# Designing a minibinder for beta-alanyl-CoA:ammonia lyase

The target is beta-alanyl-CoA:ammonia lyase from Clostridium.

Target sequence: MRETAVLNKKISTEDFANDRGIINVTRQFDYWGDVETEIMILCFGDESLCLGYHNAEFYEDVYLGDYLEFKATLIKSGNTSRTIRLETYKIATPTWRINKGNVPKELMTYFEKPKLIAEATSILVVKKELQRGEQPDGIIRDPWREVKL

Starting binder: MKKRYNAYRVDTEGIDVEKLSPEEFKELAEEEIAEYKDDDEVVKLDEENLKLSGVIVEKDEVTDDFFLLNRIDD

Folding the sequences together gives this model.
């Protein structure tokens, strides 16, 4: 059973950086949601609803052009809840952000080790009638599974 | 200085959000949580978030989701 999912993303204009080049924390919640969904599908075959987060900690701003890794790890399963550990690592940043010299605009500086820049614990839920696969009480499989597309 | 929050994700589909206060968003989150209160982890989430002040509502630029951010300062 795969318990970890990872998404690598270079931050671009689609992430709506402000006039200082910084993205809103909600974009990290979005990307965390993507890796959460991957875990839920791979481990349970279920779609889930994210109710919220404990201790979402943001240590550094994220800038346009940063190269990030988002990581989700399943740490606990209840009857309807799934507890996910979330992490964001900064792998690289545009060199011009940290070097005031005349450097190529496209040049990236990779850190010796990925820097942990955010973390959280999320609580996801799957309503019993939306859970796919075998159910303890014989409930019919997912009524939402009509067409794959 | 790091920033730390507990957060709720609020599903606003079918709701006119332009007139909602932060307290009204908190009520929506609590209503959604109430469906799952037989789960110990959901109860823990609810209890931690109810104790916090300084609620900030953040609209997601990509989805129709809103986030209630309850700042945690030590």
């Amino acid at each position: 059973m795969r318990e970890t999912a990872v998404l690598n993303k270079k931050i671009s204009t689609e992430d709506f950086a402000n006039d200082r080049g910084i993205i809103n924390v909600t974009r990290q919640f979005d990307y965390w949601g993507d890796v959460e969904t991957e875990i839920m599908i791979l481990c349970f075959g279920d779609e889930s609803l994210c109710l919220g987060y404990h201790n979402a900690e943001f240590y550094e701003d994220v800038y346009l052009g940063d190269y990030l890794e988002f990581k989700a790890t399943l740490i606990k399963s209840g009857n309807t809840s799934r507890t996910i550990r979330l992490e964001t690592y900064k792998i690289a940043t545009p060199t011009w952000r940290i070097n005031k010299g005349n450097v190529p605009k496209e040049l990236m500086t990779y850190f010796e080790k990925p820097k942990l820049i955010a973390e959280a614990t999320s609580i996801l839920v799957v309503k019993k009638e939306l859970q796919r696969g075998e159910q303890p009480d014989g409930i019919i499989r997912d009524p939402w599974r009509e067409v794959k597309l | 200085m790091k920033k730390r929050y507990n957060a709720y994700r609020v599903d606003t589909e079918g709701i006119d959000v332009e007139k909602l206060s932060p307290e009204e968003f908190k009520e929506l989150a609590e209503e959604e949580i109430a469906e799952y209160k037989d789960d110990d982890e959901v109860v823990k989430l609810d209890e931690e978030n109810l104790k916090l002040s300084g609620v900030i509502v953040e609209k997601d630029e990509v989805t129709d989701d809103f986030f209630l951010l309850n700042r945690i300062d030590d």

All structures and changes in binding described here are computational predictions, and none has been checked by experiment.

1. Problem: With the starting binder as the baseline, would Y36F in helix 1 tighten or loosen the grip on the target? Solution: Neither, the prediction suggests, so the baseline stays. Both rings rest against target V125 and K127, although binder E32 loses touch with target L49 and L51. The tyrosine hydroxyl appears to add little.

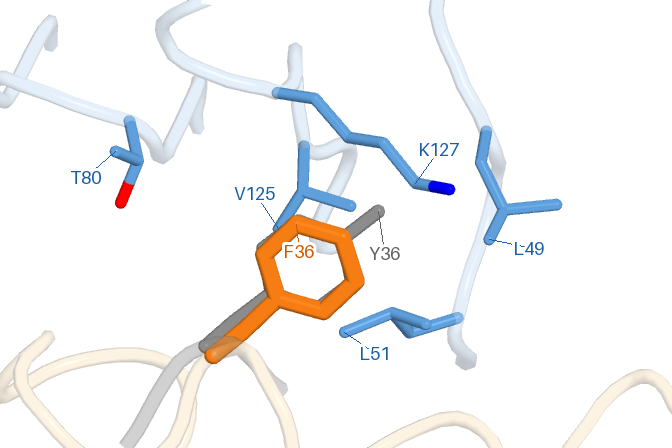
Y36F with target L49, L51, T80, V125 and K127, showing the old side chain in gray, the new in orange and target residues in blue. In every panel, a dashed line is a polar contact in that particular model; some don't hold up in repeat predictions, and the text doesn't count them.

2. Problem: Would L45M in helix 2 be a step backward for this binder? Solution: No, in predicted binding it is more like standing still, and L45 stays. Methionine keeps leucine's contacts with target L51, G52 and I123 but loses H54, while binder N6 and R9 gain hydrogen bonds to target H54 and Y53, respectively. This largely nonpolar patch seems to accept either hydrophobic side chain.

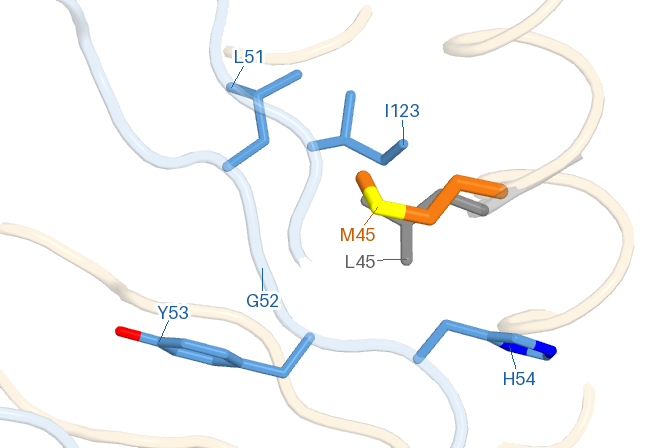
L45M with target L51, G52, Y53, H54 and I123.

3. Problem: Would K3E, A7R and Y8K, all in strand 1, leave the design binding any differently from the baseline? Solution: Yes, it is predicted to bind more weakly, so all three are dropped. Backbone hydrogen bonds to target F58 and Y53 survive, and R7 reaches target F29. Elsewhere, binder E58 and E61 lose target N24 and F16. A bulky, charged arginine may fit poorly in alanine's place, but its effect is not isolated.

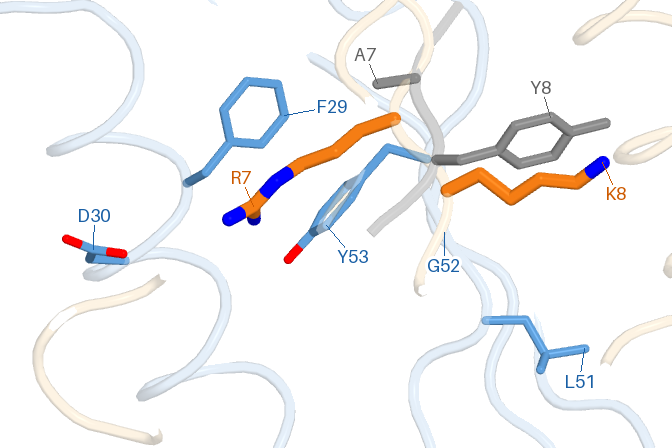
A7R and Y8K with target F29, D30, L51, G52 and Y53.

4. Problem: Would R4D and Y5I in strand 1, with Y36D in helix 1, tighten or loosen the grip? Solution: Loosen it greatly, by prediction, and the baseline stands. The variant cannot be placed reliably, leaving only the old contacts as clues. R4D puts an acid where arginine forms a salt bridge with target E57, and the other substitutions remove rings that lie against target F58, V125 and K127. Repulsion and lost packing could both contribute.

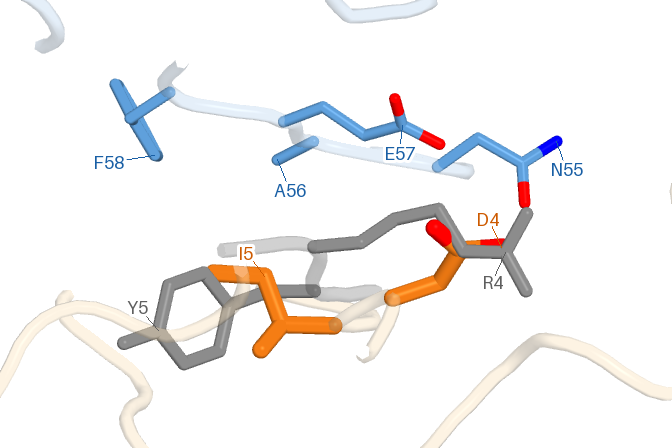
Y5I and R4D with target N55, A56, E57 and F58.

5. Problem: Would D39L in a loop, with E41L and E48Y in helix 2, be a step backward? Solution: Yes, computed binding worsens, and none is kept. In the baseline, D39 hydrogen-bonds to target T80 and S81, E41 pairs with target K76, and E48 hydrogen-bonds to target H54. The new arrangement is uncertain, but leucine side chains can form neither hydrogen bonds nor salt bridges, which may explain the decline.

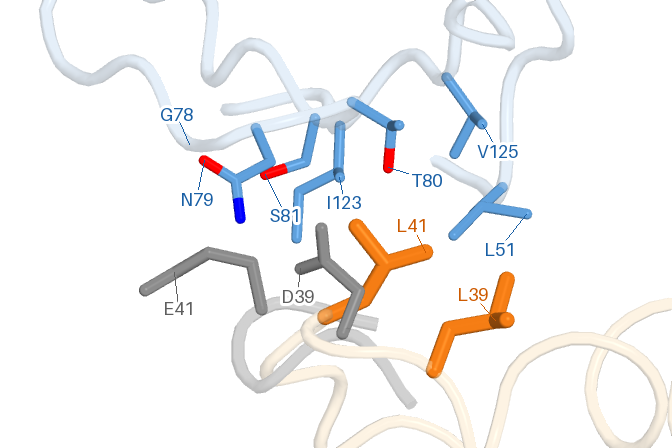
E41L and D39L with target residues including L51, T80, S81, I123 and V125.

6. Problem: Would Y5F in strand 1 and E48R in helix 2 make binding any different? Solution: No, essentially no different in the prediction, so the baseline remains. F5 preserves the backbone bonds to target N55 and A56 and the ring contact with F58. R48 still touches target H54 but hydrogen-bonds to N55 instead. Neither the hydroxyl at position 5 nor the negative charge at 48 seems essential.

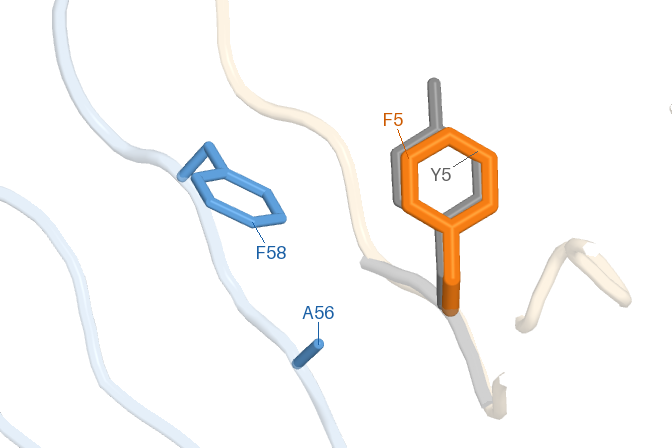
Y5F with target A56 and F58.

7. Problem: Would R4N in strand 1, E35D in helix 1 and F67L in strand 3 tighten or loosen the grip? Solution: They are expected to loosen it and are set aside. No dependable bound structure emerges. Asparagine lacks the charge that pairs R4 with target E57, aspartate shortens the reach toward target K127, and leucine replaces a ring covering target T26, F29 and Y53. Any of these might matter.

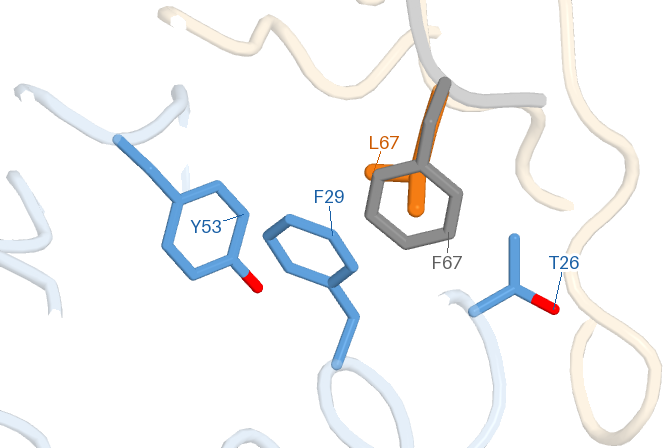
F67L with target T26, F29 and Y53.

8. Problem: Would L45E in helix 2 and E61V in a loop set this binder back? Solution: Yes, predicted binding worsens, and the baseline holds. L45 normally nestles among target L51, G52, H54 and I123, while E61 touches target F16. Burying a carboxylate in leucine's place is plausibly costly, though the variant's placement is unresolved and the two effects cannot be separated.

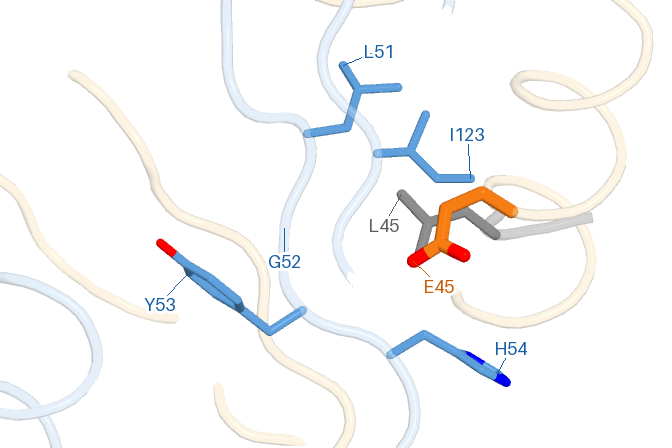
L45E with target L51, G52, Y53, H54 and I123.

9. Problem: Would R9K in strand 1 leave the design binding any differently? Solution: Yes, more strongly by prediction, and it becomes the baseline. Lysine retains the positive charge and the backbone bond to target L51. The gains lie elsewhere: binder N49 hydrogen-bonds to the backbone of target Y53, and binder D60 gains a hydrogen bond to target T26 and a salt bridge with R27. The smaller side chain may let the binder settle differently.

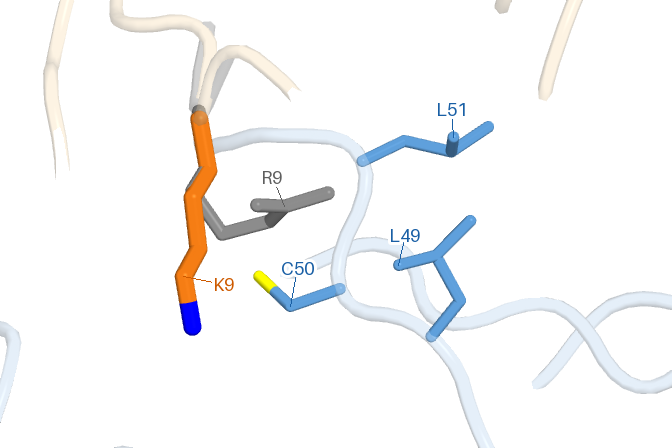
R9K with target L49, C50 and L51.

10. Problem: Would R4T in strand 1, L45Q in helix 2 and E61V in a loop tighten or loosen the grip? Solution: Loosen it, as modelled, so they are discarded. T4 loses the salt bridge to target E57, and Q45 hydrogen-bonds to target H54 but gives up L51, G52 and Y53. V61 still meets target F16, while the bonds gained in round 9 vanish. A new polar bond apparently cannot offset these losses.

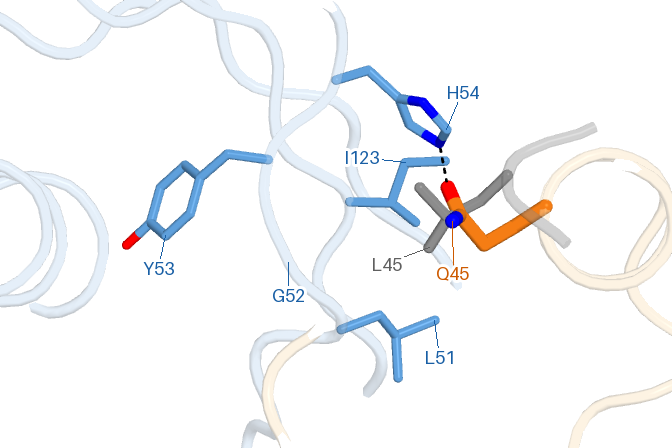
L45Q with target L51, G52, Y53, H54 and I123.

11. Problem: Would L69D in strand 3 be a step backward? Solution: Yes, computed binding worsens sharply, so L69 stays. Leucine lies against target F29, whereas aspartate finds no lasting partner. Binder N49 and E58 also lose hydrogen bonds to target Y53 and N24, and new contacts with target V25 and C50 do not compensate. This lone substitution suggests that the F29 ring needs a nonpolar neighbour here.

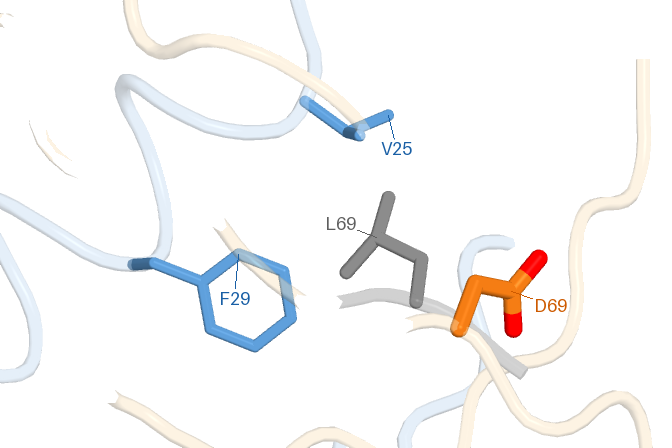
L69D with target V25 and F29.

12. Problem: Would E32T in helix 1 and K59R in strand 2 change how well the design binds? Solution: Yes, it is predicted to bind more strongly, and both join the baseline. T32 only grazes target L49 and L51, which glutamate leans on, and position 59 skims target T26 before and after. Binder K2 gains packing against target E57, while binder N49 loses its bond to target Y53. These contacts do not clearly explain the gain.

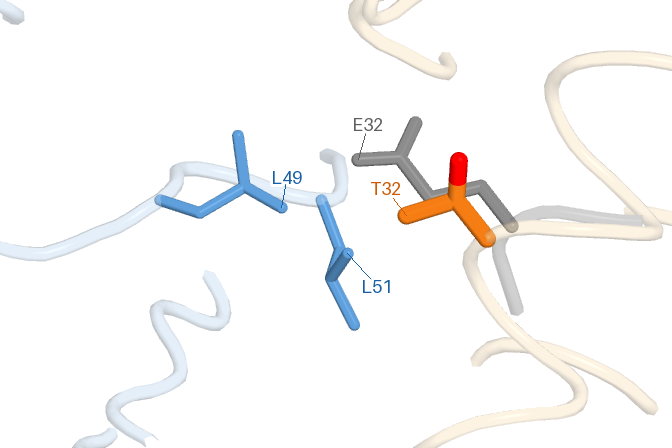
E32T with target L49 and L51.

13. Problem: Would K9H in strand 1, with L45H and E48L in helix 2, tighten or loosen the grip? Solution: The predicted grip is far looser, and the baseline is unchanged. H9 adds packing against target L49 and L51, but H45 loses target L51 and H54, and L48 cannot hydrogen-bond to that histidine. A polar ring may suit position 45 poorly, consistent with rounds 8 and 10, though none of these rounds isolates it.

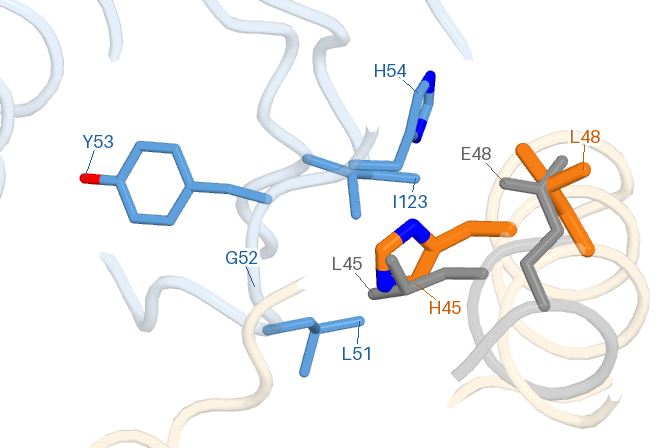
L45H and E48L with target L51, G52, Y53, H54 and I123.

14. Problem: Would Y8L in strand 1, E61P in a loop and D65N in strand 3 be a step backward? Solution: No, a predicted step forward, and all three enter the baseline. N65 replaces a like-charge encounter with target D30 by a hydrogen bond, and P61 rests against target F16 and R27. Binder D60 and T63 also gain contacts with target D30, while position 8 stays peripheral. Reduced repulsion and a stiffer loop are plausible causes, but the credit belongs to the set.

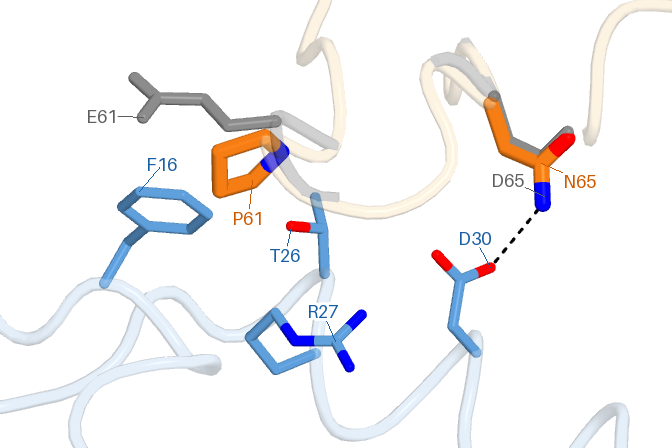
E61P and D65N with target F16, T26, R27 and D30.

15. Problem: Would Y5S in strand 1, D39T in a loop and E41L in helix 2 leave binding any different? Solution: Yes, it is computed to be much weaker, and none carries forward. Where the variant sits is unclear. Serine lacks the ring that meets target F58, threonine may not reproduce aspartate's bonds to target S81, and leucine cannot pair electrostatically with target K76.

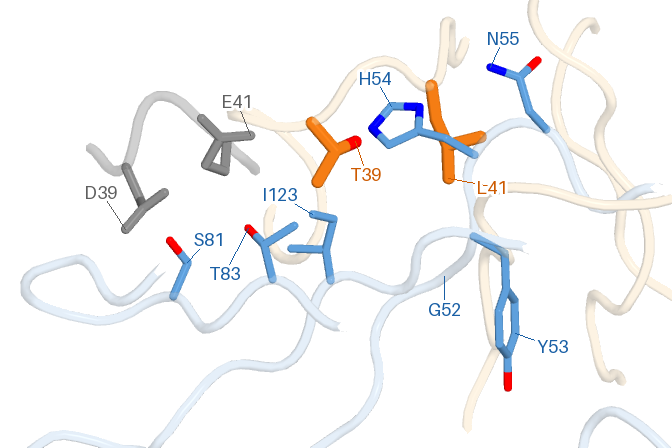
E41L and D39T, overlaid on the earlier design's pose, with target residues including H54, S81, T83 and I123.

16. Problem: Would F67Y in strand 3 tighten or loosen the grip? Solution: Likely neither, according to the prediction, so F67 remains. Tyrosine keeps the ring against target T26, F29 and Y53 and adds a hydrogen bond to D30. That bond may only repay the cost of taking the hydroxyl out of water.

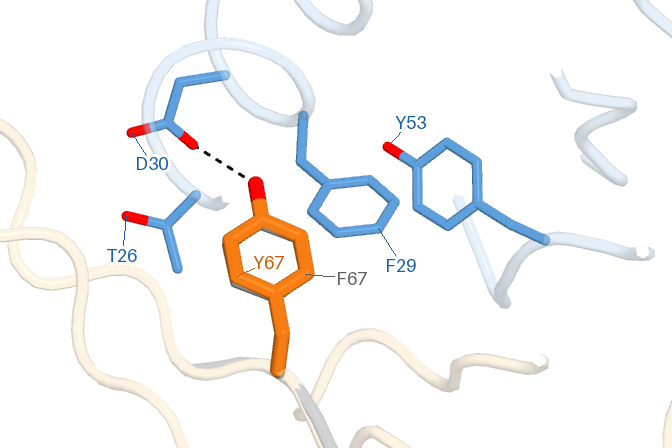
F67Y with target T26, F29, D30 and Y53.

17. Problem: Would Y5D in strand 1 and T63N in a loop set the binder back? Solution: Yes, modelled binding falls steeply, and both are dropped. D5 loses the backbone bonds to target N55 and A56 and the contact with F58, while neighbouring binder R4 loses its bonds to target N55 and E57. N63 lets go of target D30. Without the ring, this end of strand 1 may peel away, though the loop substitution could also contribute.

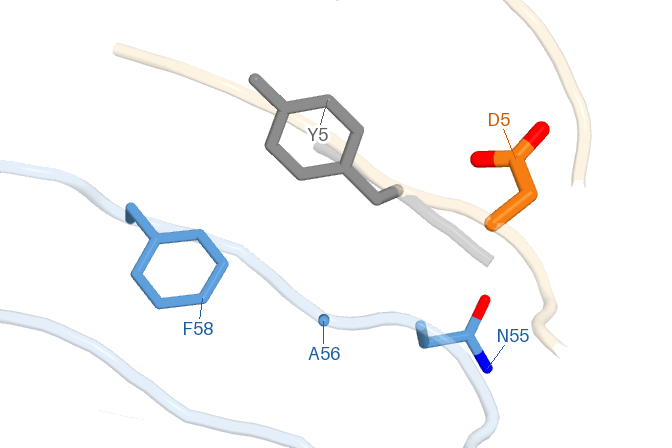
Y5D with target N55, A56 and F58.

18. Problem: Would A7E in strand 1, D39H in a loop and F67Q in strand 3 make the design bind any differently? Solution: Yes, far more weakly by prediction, so the baseline stands. With no trustworthy placement, the new contacts are unknown. Binder A7 and F67 both adjoin target Y53, so polar replacements may spoil that packing, and histidine may disrupt the hydrogen bonds to target S81.

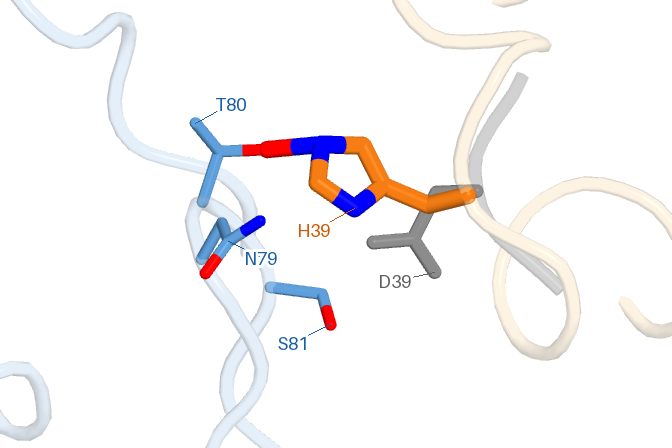
D39H with target N79, T80 and S81.

19. Problem: Would I72L, in the loop near the binder's C-terminus, tighten or loosen the grip? Solution: Neither is expected, and I72 stays. Both residues merely brush target N55, so exchanging such similar side chains probably changes little.

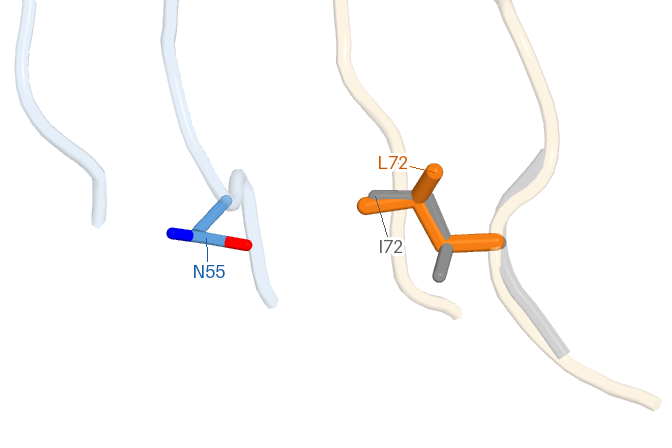
I72L with target N55.

The best design overall is the baseline from round 14, which carries Y8L, R9K, E32T, K59R, E61P and D65N. It is predicted to bind far better than the starting binder, and its interface is modelled with confidence.

Final binder: MKKRYNALKVDTEGIDVEKLSPEEFKELAEETIAEYKDDDEVVKLDEENLKLSGVIVERDPVTDNFFLLNRIDD

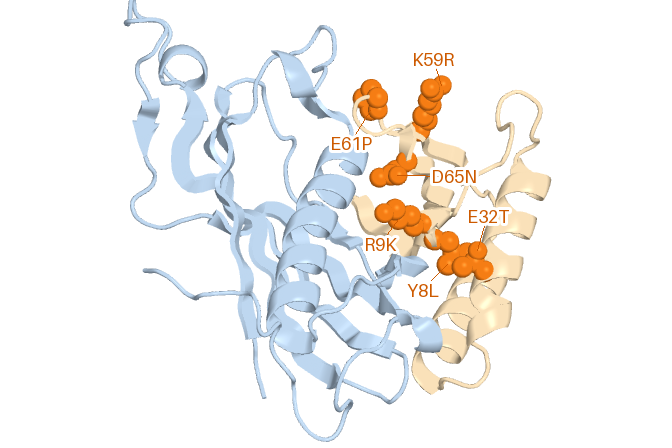
The final complex, with the target pale blue, the binder pale orange and side chains that differ from the start as orange spheres.

The predictions favor a binder whose first strand pairs with the target's backbone, joining binder positions 3, 5, 7 and 9 to target F58, A56, N55, Y53 and L51. Along it, the preferred designs have positive K2 and R4 beside target E57, an aromatic ring at 5 against target F58, a small alanine at 7 and lysine over arginine at 9.

They also favor nonpolar cover around this strand: leucine or methionine at 45 for target L51 and I123, phenylalanine or tyrosine at 36 for target V125 and at 67 for target F29 and Y53, and leucine at 69 for target F29. Among polar contacts, they keep binder D39 at target S81, E41 at target K76 and D60 at target R27. Proline at 61 against target F16 and neutral hydrogen-bonding residues at 63 and 65 beside target D30 complete the preferred surface.

The predictions argue against acid at 69, polar replacements at 45, loss of the rings at 5, 36 or 67, and removal of the charges at 4, 39 and 41. Only the first of these warnings rests on a single substitution; the others are inferred from combined changes.